The binder, a nanobody, covers a patch of β-sheet on a Bet v I/Major latex protein domain-containing protein from Cuscuta. This surface presents a pair of aspartates, a tryptophan with hydrophobic neighbours, and a glycine-rich loop, with a helix at one edge.

Target sequence: MRSSSPMAAGQEEVPEWIGKATAKLQGPKPHQVWSVLVEDFCNIHRWLPAVDDCWQVAGVKGEVGAVRCVATGGGKKLCNETLISVDHGARCLSYRALENNVGIHRYVSTMKVLPAAEGGGGDDEAPGCRIEWSYEADPLDGMSRERFDGLIRNHLDGMVENLEKTFPLNS

Starting nanobody: QVQLVESGGALVQPGGSLRLSCAASGFTGGIRLTRWYRQAPGKEREWVAGMVRRKDITSYEDSVKGRFTISRDDARNTVYLQMNSLKPEDTAVYYCNVVDKPFYWGQGTQVTVSS

Predicted starting complex, target first:
Amino acid sequence: MRSSSPMAAGQEEVPEWIGKATAKLQGPKPHQVWSVLVEDFCNIHRWLPAVDDCWQVAGVKGEVGAVRCVATGGGKKLCNETLISVDHGARCLSYRALENNVGIHRYVSTMKVLPAAEGGGGDDEAPGCRIEWSYEADPLDGMSRERFDGLIRNHLDGMVENLEKTFPLNS
Amino acid sequence: QVQLVESGGALVQPGGSLRLSCAASGFTGGIRLTRWYRQAPGKEREWVAGMVRRKDITSYEDSVKGRFTISRDDARNTVYLQMNSLKPEDTAVYYCNVVDKPFYWGQGTQVTVSS
């Protein structure tokens, strides 16, 4: 062994790509956004305009082990993704890519619903929240890191637009 | 269990037409997504056409656009690929795929375009 890791007992591998996008929402309440992310995990095309279709292929809706297939590019590109964690208290879920033809080797994504601001965001009845969408991945075939970050941002922006339309501030 | 059977492949002269069929059985619910792929000898399988039933979206690889048309018959659980103005470079084994197993492939049907 060339050298021992002095403090890295828990550090096994660092993925080559790590990214994060955050967006603020003014109308939607935190629990409304969270319900969308969990209950429509296998129907995410309702919220992501660039997704042509999404359907459940395995598991139970809203539970770890649920598997969705996401179709883009007019049905050309498909990716199966499985829900690997759901924390209702933290409003945080993660999912992992499985079989796909989009060039993904390893990809884990996490979505969180956060209060609008630290000092003002404890009330589920108040409008406003933030979505944090992060990932870690090996480099995708035929894709630059910057282009991939752009795709994530574009997806999040489309989701925000649809959420604001569905849950407007002046209900 | 979903099964897919492609048929309709034949030898045809350049400029000719063929209609391929993809019969699905063991399939529950309507056909949601249909894709046609093809593989020429020594080449990788490539996407040809797709149809997403939701929003009535169809899409085609550039080299077949305007010549190929994808369609479906929900009553027969059958999907079609109408191929017009065929060229020698369209020579390949053609495969279909439908919704339930998006990475599952049958044996395909051979299309040969030759004078």

All structures here are computed, and every outcome reflects a prediction about the interface rather than a measured affinity. Each trial is compared with the template, the best design up to that point. Residues belong to the binder unless identified as the target's.

In the starting model, Arg32 in CDR1 and Arg54 in CDR2 form salt bridges with target Asp53. Leu33 and Val99 lie against target Trp55, the CDR3 residues Pro102 and Phe103 meet target Leu78, and framework Trp47 rests on target Lys76.

Trial 1 makes the CDR3 edit Lys101Ile, and predicted binding is greatly reduced. Lys101 has no stable contact with the target, yet the variant cannot be placed on the surface with confidence. The contacts do not explain this loss.

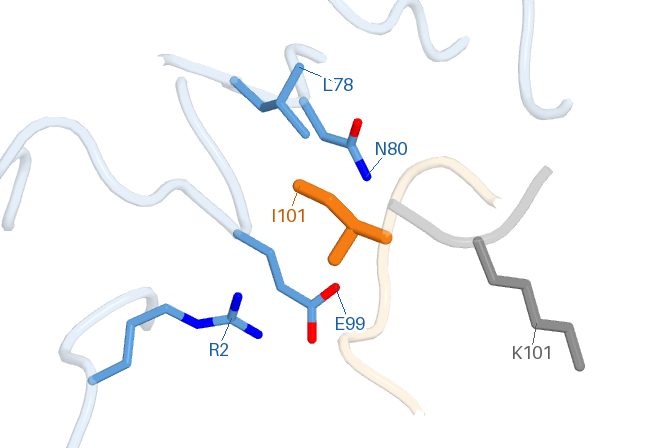
Lys101Ile near target Leu78, Asn80 and Glu99, with the old side chain in gray, the new one in orange and target residues in blue. Only one of the repeated predictions is pictured each time, with dashes for its possible hydrogen bonds; a bond that most other predictions lack is treated as absent in the text.

Trial 2, Arg54Gly, ranks far worse. The arginine lies against target His45, hydrogen-bonds to the backbone of target Asp52 and pairs its charge with target Asp53. Glycine has no side chain to do this, and the variant has no reliable binding mode. Because the edit stands alone, it points to Arg54 as an anchor on the acidic patch.

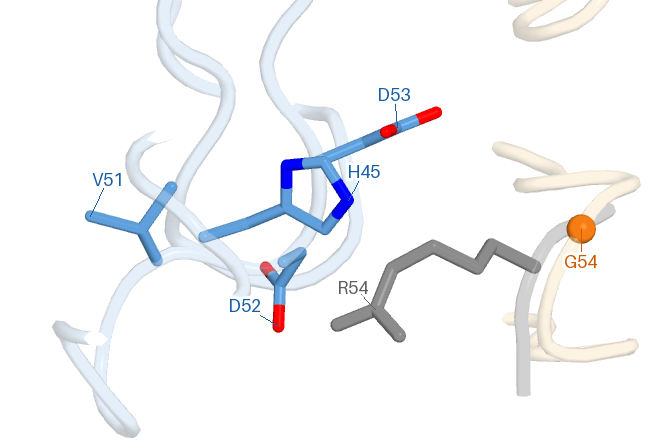
Arg54Gly with target His45, Val51, Asp52 and Asp53.

Trial 3 combines Arg35Tyr, Arg54Gln, Pro102Trp and Phe103Asn, and is predicted to be very damaging. Glutamine lacks the charge that Arg54 offers target Asp53, while the other edits all alter side chains touching target Leu78. No dependable complex emerges. Losing the arginine may be enough to account for this, but the edits cannot be separated.

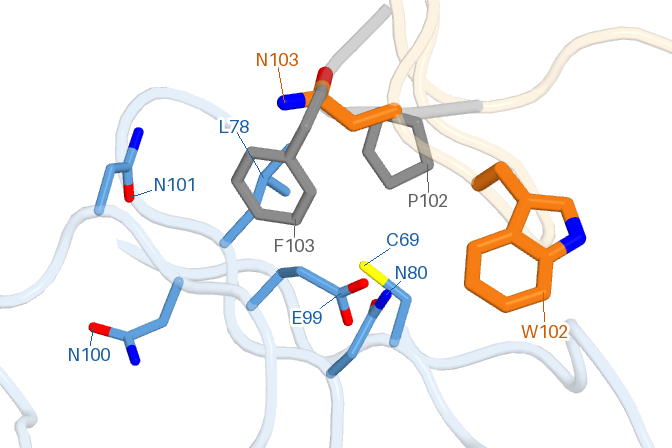
Phe103Asn and Pro102Trp beside target Cys69, Leu78, Glu99 and Asn100.

In trial 4, Leu33Thr with Ile57Ser is expected to hurt binding severely. Leu33 sits among target Trp55, Gly75 and Leu78, and Ile57 touches target Asp52. The smaller, more polar replacements probably cover this surface less well, although the variant's placement is too uncertain to show it.

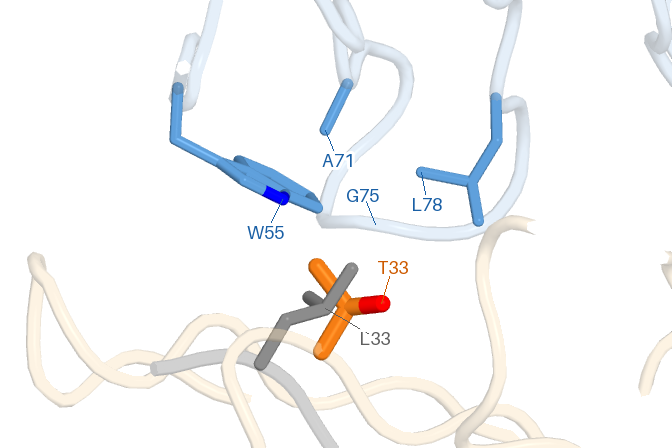
Leu33Thr among target Trp55, Ala71, Gly75 and Leu78.

Trial 5 pairs Leu33Tyr with Ser59Lys and ranks much worse. Tyrosine may be too bulky for the leucine's place beside target Trp55, and lysine may not reproduce the hydrogen bond from Ser59 to the backbone of target Gly74. Without a credible model of the new complex, either edit could be responsible.

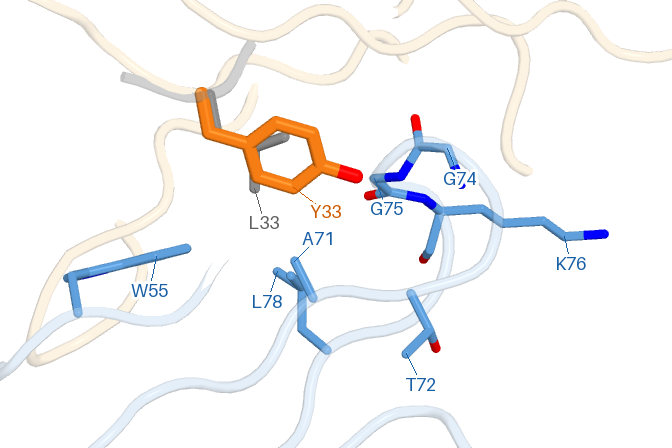
Leu33Tyr with target Trp55, Gly74, Gly75 and Leu78.

Trial 6 introduces Arg32Phe and Phe103Lys, which are predicted to diminish binding sharply. Arg32 lies on target Trp55, bonds to the backbone of target Cys54 and forms a salt bridge with target Asp53. Phenylalanine could supply only the packing. The second edit replaces a ring that touches target Leu78, Glu99 and Asn100. The variant finds no convincing position on the target.

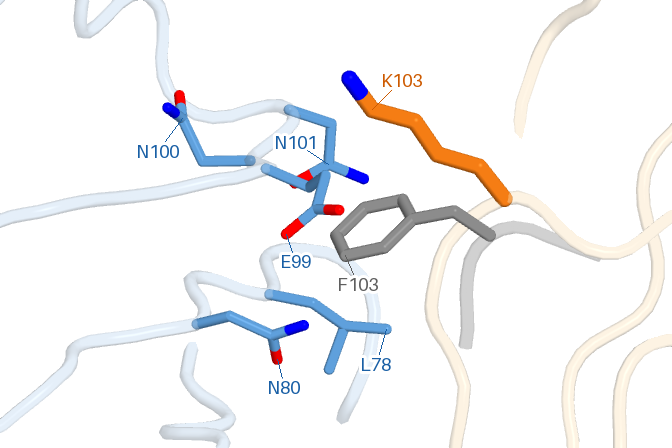
Phe103Lys near target Leu78, Glu99 and Asn100.

With Arg32Asn, Arg54Lys and Pro102Tyr in trial 7, predicted binding is again greatly reduced. Both arginines facing target Asp53 are replaced, and a large ring takes the proline's place by target Cys69 and Leu78. Asparagine is short and neutral, while lysine keeps the charge but lacks arginine's flat, hydrogen-bonding guanidinium group. A poorer match to the acidic patch is plausible, though the new contacts cannot be assigned.

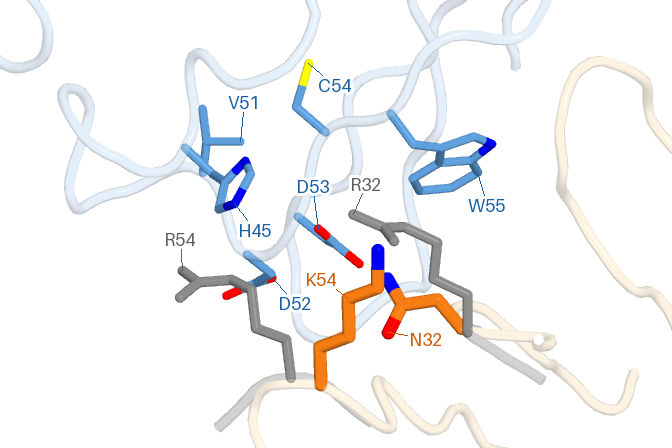
Arg54Lys and Arg32Asn with target His45, Asp52, Asp53 and Trp55.

Trial 8 tests Phe103Asn alone, and predicted binding is improved. The phenylalanine's contacts with target Leu78, Glu99 and Asn100 disappear, and asparagine makes no lasting ones. Elsewhere, Arg35 gains a hydrogen bond to the backbone of target Lys76, Ser59 settles against target Gly74 and Lys101 reaches target Val57, while Leu33 leaves target Leu78. Removing the ring may let the binder seat itself better. The result also suggests that this edit was not the main liability in trial 3. The variant becomes the template.

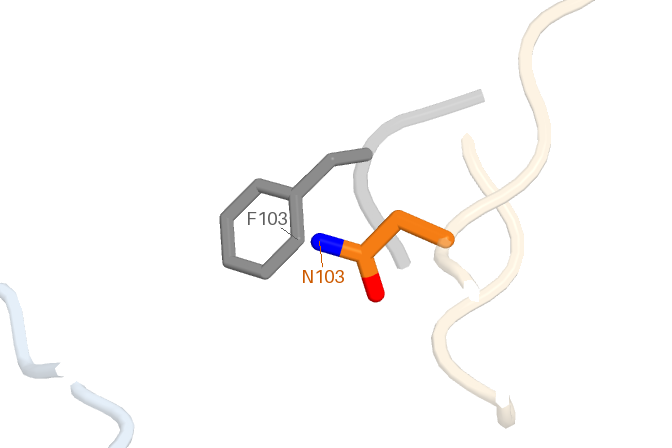
Phe103Asn, with no target residue close enough to be drawn.

Trial 9, Arg54Leu with Lys101Asp, ranks far below this template. Leucine cannot replace the hydrogen bonds from Arg54 to the backbone of target Val51 and Asp52, and aspartate lacks the long aliphatic stem that lysine can lay against target Val57. The complex is no longer modelled with confidence, as with the earlier replacements of Arg54.

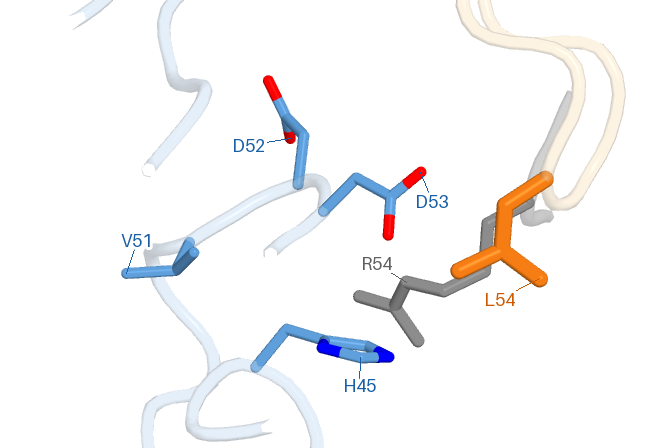
Arg54Leu beside target His45, Val51, Asp52 and Asp53.

Trial 10 brings together Lys55Ile, Asp100Ala, Lys101Ile and Asn103Gln, and is predicted to boost binding. Ile101 keeps the lysine's contact with target Val57 and adds target Trp55. Ile55, Ala100 and Gln103 graze target Asp52, Trp55 and Leu78, respectively, where their predecessors had no stable contact. Leu33 gains packing against target Trp55, Arg35 bonds to the backbone of target Gly75, and Arg54 recovers its starting salt bridge with target Asp53, while Ile57 loses touch with target Asp52.

Better hydrophobic cover of the target's tryptophan is a reasonable explanation, but no single edit can be credited. Lys101Ile alone ranks far worse in trial 1, so its effect appears to depend on the surrounding sequence. All four edits are carried forward.

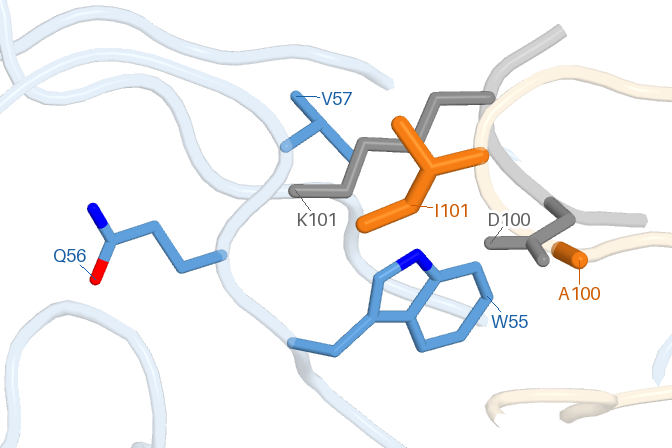
Lys101Ile and Asp100Ala with target Trp55, Gln56 and Val57.

In trial 11, Arg32Leu and Ser59Ala are predicted to be highly damaging. They remove the charge that pairs with target Asp53 and the hydroxyl available to the backbone of target Gly74. The variant has no trustworthy placement, which fits a need for polar partners here without showing which loss matters more.

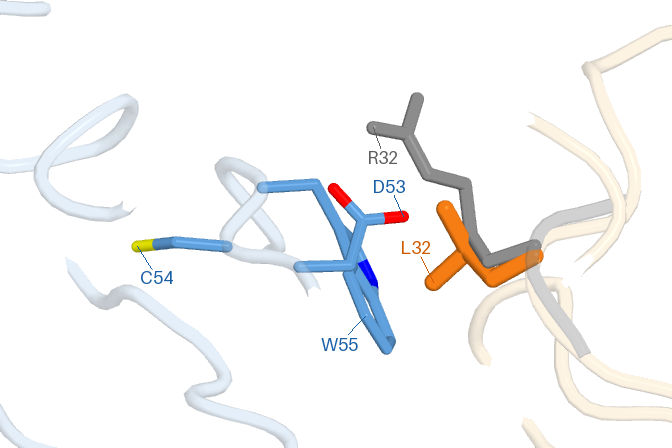
Arg32Leu next to target Asp53, Cys54 and Trp55.

Trial 12 applies Gly29Asp, Thr34Lys and Pro102Glu, a set that is expected to help. None of these positions holds a steady contact with the target before or after. Nearby, the backbone of Ala100 gains a hydrogen bond to target Trp55, while Ile101 gives up its packing on that residue. An indirect effect on loop shape is possible, but the contacts do not identify the cause. The three edits join the template.

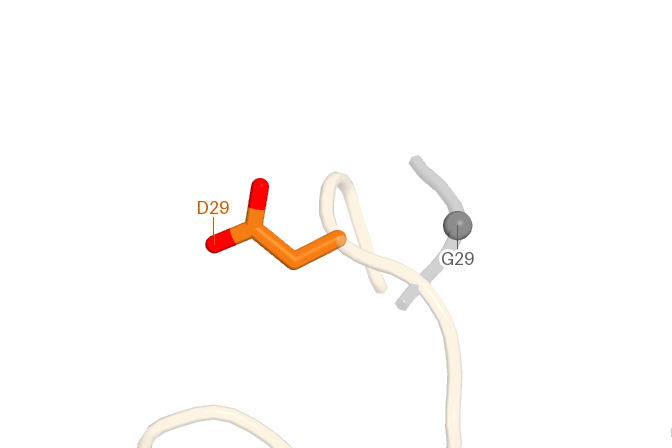
Gly29Asp, with no target residue near enough to be shown.

Trial 13, Ala100His with Ile101Leu, ranks worse. His100 only brushes target Trp55, and the backbone hydrogen bond passes to Leu101, which does not keep the isoleucine's contact with target Val57. Gln103 gains packing against target Leu78 as Val99 loses it. CDR3 seems to shift into a less favorable fit on the hydrophobic patch, and the template is retained.

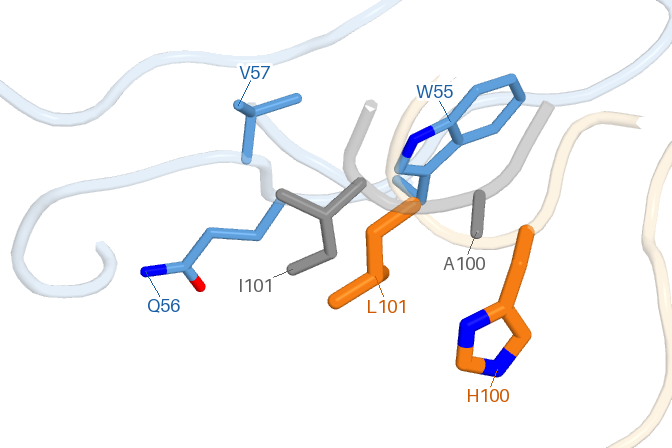
Ile101Leu and Ala100His beside target Trp55, Gln56 and Val57.

Trial 14 makes the edits Leu33Tyr, Arg54Lys and Ile101Lys, and predicted binding falls steeply. They disturb the leucine's seat on target Trp55, Gly75 and Leu78, the arginine's network around target Asp53, and the isoleucine's contact with target Val57. No reliable arrangement is found. Leu33Tyr and Arg54Lys have each appeared in another poorly ranked combination, though neither has been isolated.

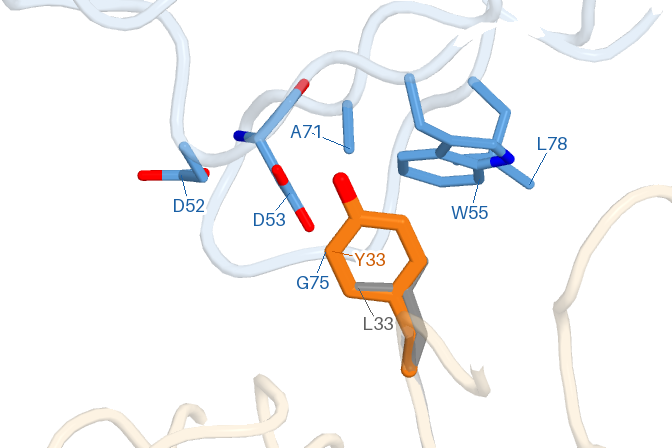
Leu33Tyr near target Asp53, Trp55, Gly75 and Leu78.

In trial 15, Arg53Val and Ile57Lys are predicted to be advantageous. Ile57 has no stable contact in the template, whereas Lys57 forms a salt bridge with target Asp52. Binder position 53 makes no steady contact with either side chain. The new charge pair is the likelier cause, though untested alone. The gain comes despite the loss of hydrogen bonds from Arg35 and Ser59 to the backbone of target Lys76 and Gly74, and of Ile55's packing against target Asp52. Both edits are kept.

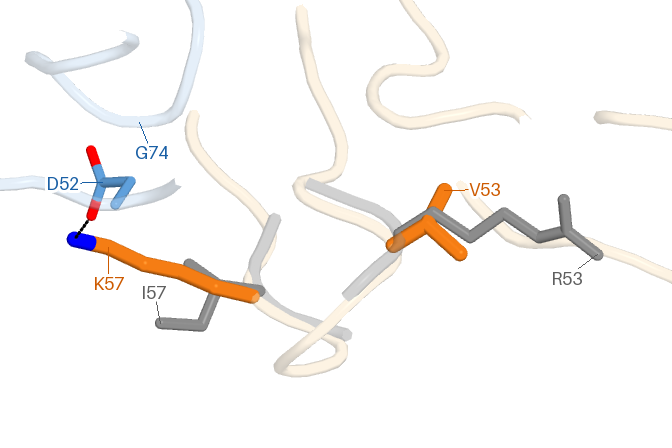
Ile57Lys and Arg53Val with target Asp52 and Gly74.

Trial 16 combines Arg32Lys, Ile55Glu, Ser59Pro and Gln103Arg, and is expected to hurt binding greatly. Lysine may not match the way Arg32 engages target Asp53 and Trp55 together. The other positions touch the target only lightly, but glutamate brings a like charge near target Asp52, and proline constrains the backbone near target Gly74. These remain inferences, since the variant cannot be positioned reliably.

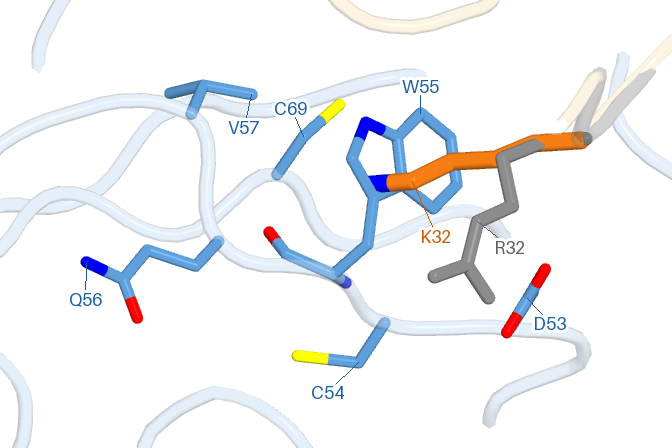
Arg32Lys alongside target Asp53, Cys54 and Trp55.

Trial 17, Val52Leu with Val99Tyr, ranks far worse. Leu52 keeps the valine's contacts with target Asp52 and Gly74 and adds target Ala71 and Gly75. Tyr99 stays on target Trp55 and Leu78, extends to target Val57 and Cys69, and hydrogen-bonds to target Asn80. Lys57 and Ser59 also gain contacts, but Leu33 and Arg35 both lose their hold on target Gly75. The larger side chains may displace CDR1 from the target's glycine-rich loop, although the contacts account poorly for so large a drop.

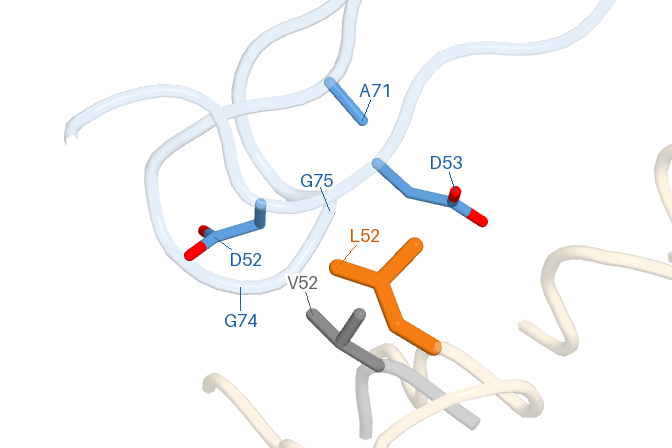
Val52Leu with target Asp52, Ala71, Gly74 and Gly75.

Trial 18 introduces Ala100Lys and Ile101Val, leaving predicted binding essentially unchanged. Lys100 preserves the hydrogen bond to target Trp55, presumably because it comes from the binder's backbone. Valine, β-branched like isoleucine, still rests against target Val57. The edits are tolerated but not adopted.

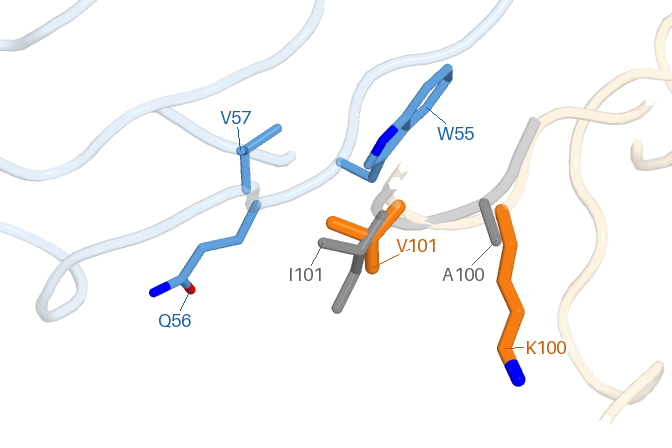
Ile101Val and Ala100Lys near target Trp55, Gln56 and Val57.

The best design overall is the template from trial 15, which ranks far better than the start and has a confidently predicted interface. It carries Gly29Asp, Thr34Lys, Arg53Val, Lys55Ile, Ile57Lys, Asp100Ala, Lys101Ile, Pro102Glu and Phe103Gln.

Final sequence: QVQLVESGGALVQPGGSLRLSCAASGFTDGIRLKRWYRQAPGKEREWVAGMVVRIDKTSYEDSVKGRFTISRDDARNTVYLQMNSLKPEDTAVYYCNVVAIEQYWGQGTQVTVSS

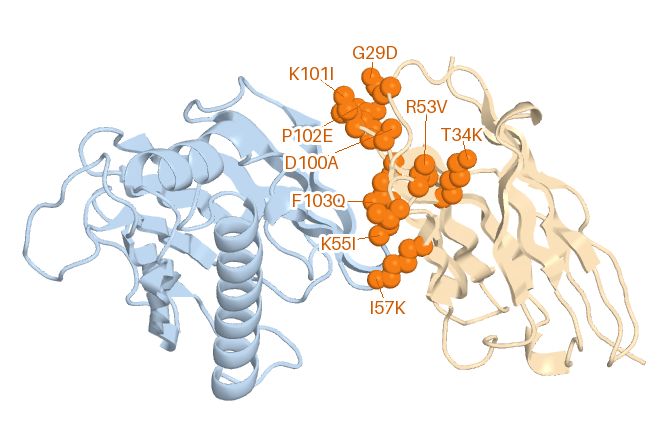
The whole final complex, with the target in pale blue, the binder in pale orange and side chains that differ from the start as orange spheres.

Against this target, the predictions favor positive charge facing the acidic patch: arginines at binder positions 32 and 54 for target Asp53, and lysine at 57 for target Asp52. The evidence is most direct for Arg54, but every variant lacking either arginine ranks far worse, including combinations that substitute lysine. Over target Trp55, Val57 and Leu78, the predictions favor moderately sized aliphatic side chains: Leu33, Val99 and, once the surrounding edits are in place, isoleucine or valine at 101. Position 100 contributes through its backbone and accepts alanine or lysine, while 103 does better with a polar amide than with phenylalanine. Arg35, Trp47 and Val52 complete the interface along target Gly74 to Lys76.

The changes to avoid are replacing either anchoring arginine and, on the evidence of combined edits, putting threonine or tyrosine at 33, pairing histidine at 100 with leucine at 101, or enlarging Val52 and Val99 together. On this surface, the predictions favor matched charges and a close fit over the extra contacts that bulkier side chains provide.